# Fitting a minibinder to the helices of S100-A7

One histidine stood out on our target, bovine protein S100-A7. It sat beside a largely nonpolar patch of helical surface, and our starting design, a 94-residue minibinder, met it with two hydrogen bonds.

Target sequence: SSSQLEQAITDLINLFHKYSGSDDTIEKEDLLRLMKDNFPNFLGACEKRGRDYLSNIFEKQDKNKDRKIDFSEFLSLLADIATDYHNHSHGAQLCSGGNQ

Starting binder: MSLKEIKEILADIVALADKIEKNPKLRLKPEEQDKVVDTLLDLIEEAEKIEESPESSEDEKKEAKKLLEDLYMVYIIAVREEDQLYEEAAEAAQ

That residue was the target's His86. All the structures and binding changes you will meet were computed, and none came from an experiment. Each mutant was built from and compared with the best design so far, which I'll call the parent.

## Along the binder's third helix

The first mutant, Y75I/I76W/I77F, was predicted to weaken binding greatly. In the parent, binder Tyr75 hydrogen-bonded to target Thr83, while the two isoleucines lay against target Leu5, Ala8, Leu78 and Ala79. The mutant could not be placed reliably. Crowding by the new rings or loss of the hydroxyl might have been responsible.

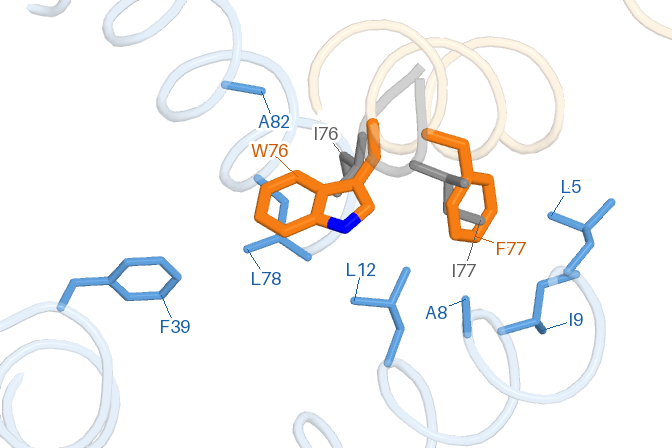
I76W/I77F near target Leu5, Ala8 and Leu78, with old side chains gray, new ones orange and target residues blue. Here and below, any dashes link polar atoms that lie close in one sampled model; some don't hold up in repeat predictions, and the text doesn't count them.

With E21S/E69V/Y72Q, predicted binding weakened. On the binder's first helix, Ser21 lost the glutamate's hydrogen bond to the backbone of target Gln4. On the third, Val69 only grazed target Ser72 and Leu75, and Gln72 kept the tyrosine's partners. A salt bridge from binder Lys65 to target Asp70 also disappeared, so no single cause emerged.

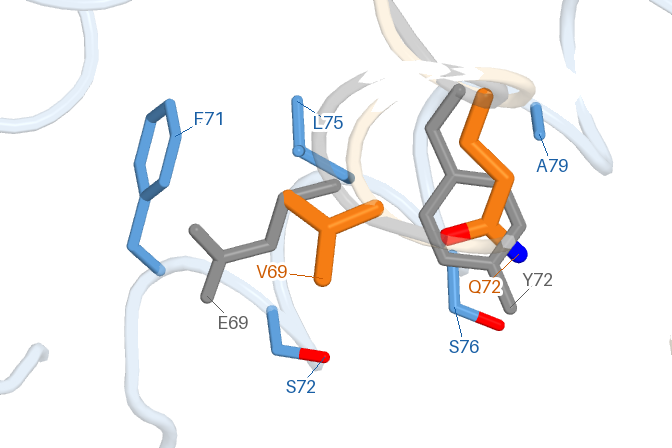
Y72Q/E69V beside target Ser72, Leu75, Ser76 and Ala79.

Next came Y75L/E82H, which was predicted to weaken binding. It replaced the side chains that hydrogen-bonded from this helix to target Thr83 and His86, and no dependable complex resulted. Perhaps those bonds helped position the helix.

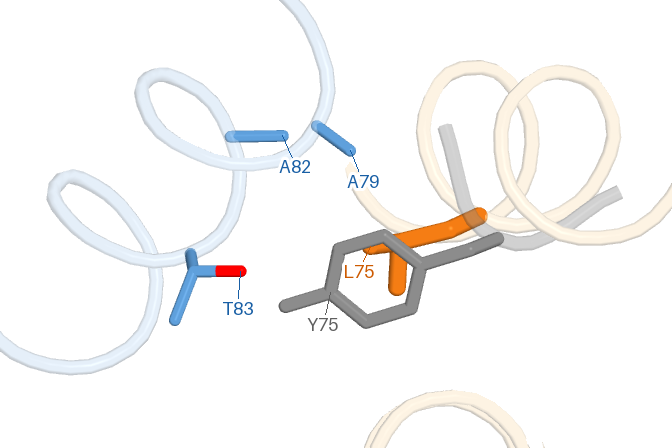
Y75L beside target Ala79, Ala82 and Thr83.

Y72R was predicted to strengthen binding, and this mutant became the parent. Arginine lay along target Leu75, Ser76 and Ala79 as tyrosine had, its long hydrocarbon stem presumably standing in for the ring. Binder Ile77 gained contact with target Ile9, though the Lys65 salt bridge was lost. These contacts only partly explained the gain.

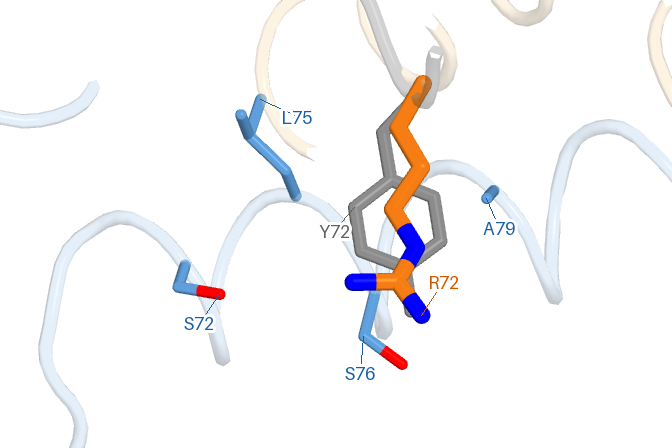
Y72R against target Leu75, Ser76 and Ala79.

For E69Y, the prediction was much weaker binding. The binder's glutamate had rested on target Ser72 and Leu75, but with tyrosine no convincing bound arrangement appeared. The ring may have been too bulky for that spot.

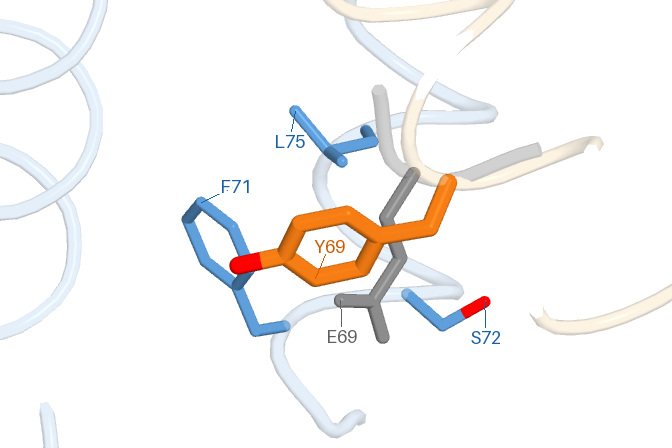
E69Y near target Phe71, Ser72 and Leu75.

## Around the target's His86

V37T/K65Y/V79T sharply weakened predicted binding. Binder Val37, on the second helix, and Val79, on the third, had both touched target His86, while Lys65 only skimmed the target. The mutant's placement was uncertain. Threonine puts a hydroxyl where valine has a methyl, which may have been costly to bury, but the tyrosine could also have contributed.

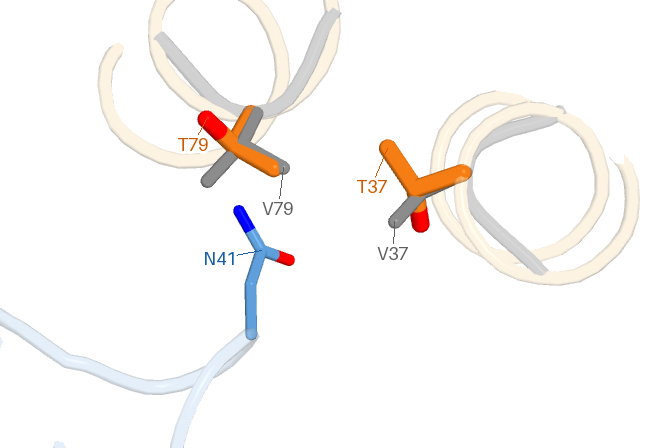
V79T/V37T with target Asn41, the old binder superimposed on the new pose.

V79I added just one carbon and was predicted to weaken binding. Isoleucine still met target Ala82 and His86, but binder Tyr75 and Ile77 lost contact with target Ala79 and Ile9, respectively. New hydrogen bonds elsewhere apparently did not compensate.

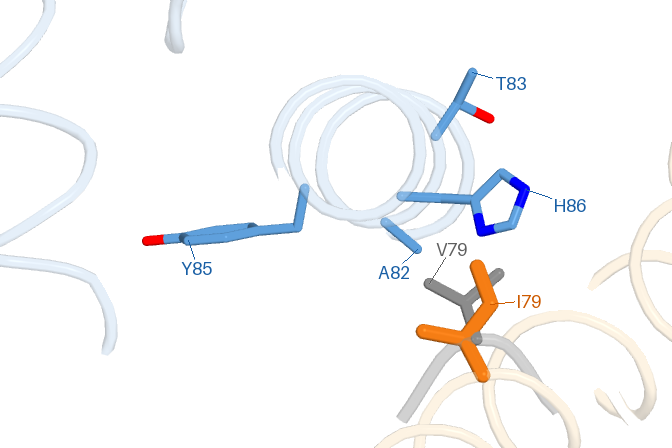
V79I beside target Ala82 and His86.

What about V79L? Modelled binding weakened greatly. Leucine kept the same partners, yet binder Asp34 lost its hydrogen bond to target His90, and binder Val37 and Ile77 came away from target His86 and Ile9. Salt bridges formed elsewhere without rescuing it. I would infer that side chains larger than valine pushed their neighbours out of place.

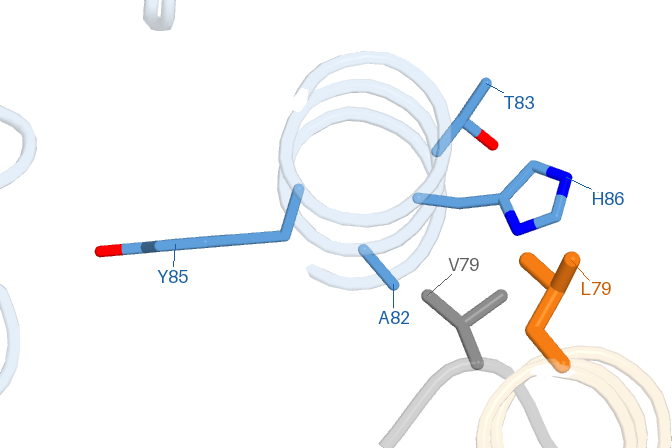
V79L beside target Ala82 and His86.

E21D/D38Y/D83L was predicted to strengthen binding greatly, and all three edits were carried forward. Binder Tyr38 kept the aspartate's hydrogen bond to target His86 and added packing against it. On the third helix, Leu83 settled against target Tyr85, which aspartate had hardly reached. The shorter Asp21 touched target Ser3 but let go of Gln4. Better packing against the two target rings seemed a likely explanation, although no edit was tested alone.

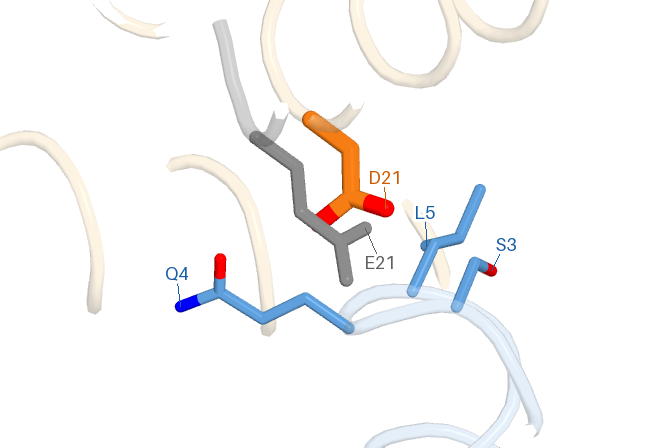
E21D near target Ser3, Gln4 and Leu5.

D21S/Y75F/Y86R left predicted binding about the same, so the parent stayed. Binder position 21 shifted from target Ser3 to Gln4, and Phe75 packed against target Thr83 instead of hydrogen-bonding to it. Late in the third helix, Arg86 only brushed target Ser89 and His90, giving up tyrosine's packing and hydrogen bond. Either these bonds mattered little or the changes offset one another.

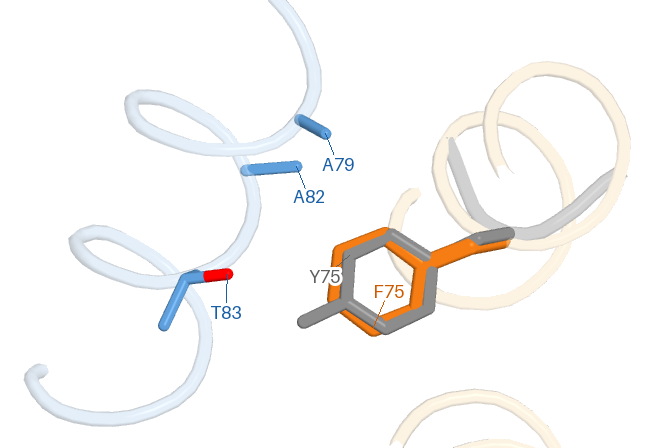
Y75F against target Ala79, Ala82 and Thr83.

## The target's tail and the patch around its Phe71

E48K slightly strengthened predicted binding and was kept. This second-helix position went from having no steady partner to lightly touching Gln100, the target's last residue. A positive charge may have suited the chain's end, but so faint a contact explained little.

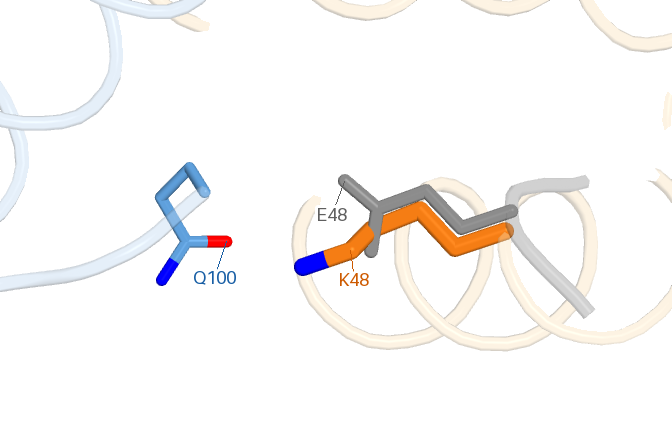
E48K near target Gln100.

With D21N/K48Q/M73V, binding was predicted to weaken greatly. Binder Asn21 lacked the hydrogen bond to target Gln4 that Asp21 made in this parent, and Gln48 lost touch with the tail. On the third helix, Val73 met target Ile9, Leu12 and Leu75, but no longer Phe71. Methionine's flexible reach may have mattered, though its effect was not isolated.

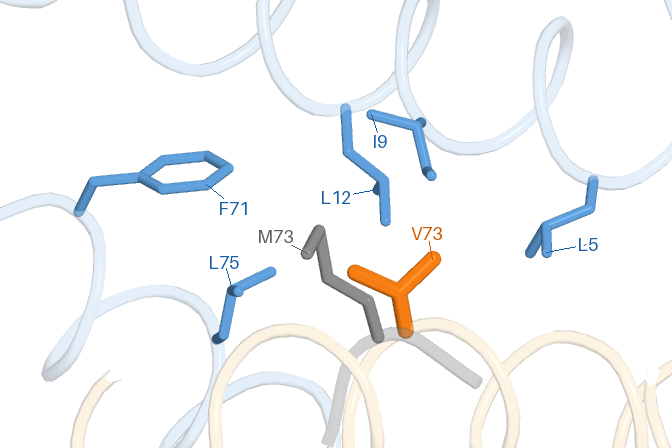
M73V among target Ile9, Leu12, Phe71 and Leu75.

E69V/Y86R was predicted to strengthen binding slightly, giving a new parent. Binder Val69 kept the contacts with target Ser72 and Leu75 and added Phe71, a plausible partner for a small nonpolar group. Arg86, like this parent's tyrosine, made only glancing contact, and binder Asp34 took over Tyr38's hydrogen bond to target His86. Both edits had appeared in discarded mutants, so their value may have depended on context.

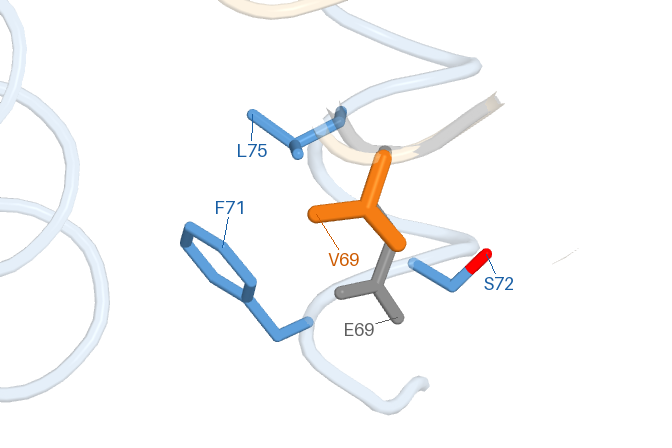
E69V against target Phe71, Ser72 and Leu75.

L41N made essentially no difference to predicted binding and was not retained. On the second helix, it exchanged leucine's packing on target Gln100 for a hydrogen bond, and binder Ile44, Arg72 and Tyr75 also reached that residue. Holding a presumably mobile tail may have cost as much as it returned.

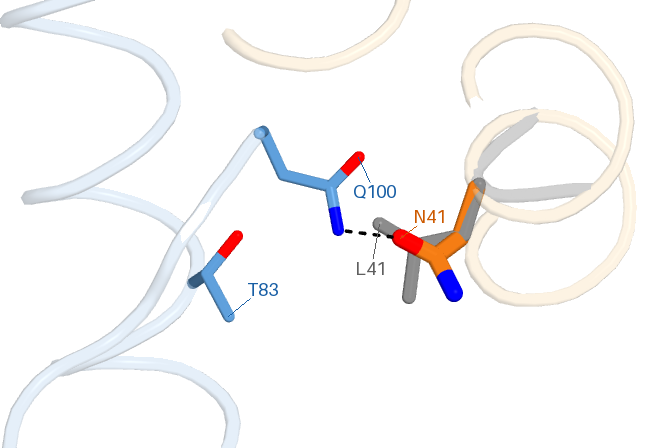
L41N near target Thr83 and Gln100.

## The whole interface

The best design carried E21D/D38Y/E48K/E69V/Y72R/D83L/Y86R and was predicted to bind far more strongly than the start.

Final binder: MSLKEIKEILADIVALADKIDKNPKLRLKPEEQDKVVYTLLDLIEEAKKIEESPESSEDEKKEAKKLLVDLRMVYIIAVREELQLREEAAEAAQ

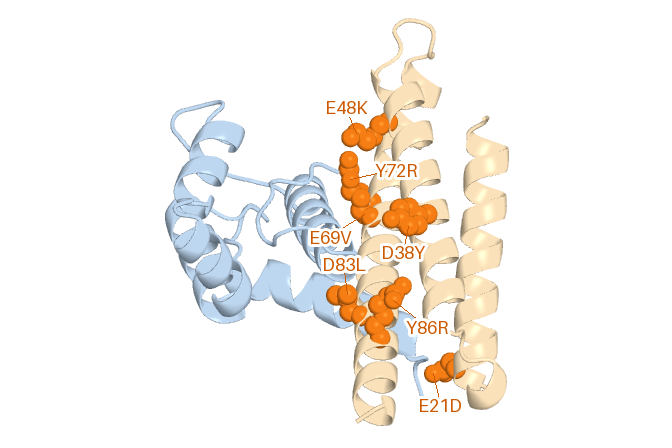
The final complex, with the target pale blue, the binder pale orange and side chains changed from the start as orange spheres.

So what did this target want? The predictions favored a mostly nonpolar face on the binder's third helix, with Val69, Met73, Ile76 and Ile77 covering the target's hydrophobic patch and the long Arg72 alongside. They favored an aromatic ring at binder position 75, though its hydroxyl appeared dispensable and the ring was only removed alongside other edits. Around target Tyr85, His86 and His90, they favored packing from binder Val37, Tyr38, Val79 and Leu83, with hydrogen bonds from Asp34 and Glu82.

They disfavored tyrosine at binder position 69 and the larger isoleucine or leucine at 79. Less certainly, they argued against rings at 76 and 77, a shortened side chain at 73, and threonine at 37 and 79. Overall, they rewarded a close fit against the target's helices more than extra salt bridges or bonds to its tail.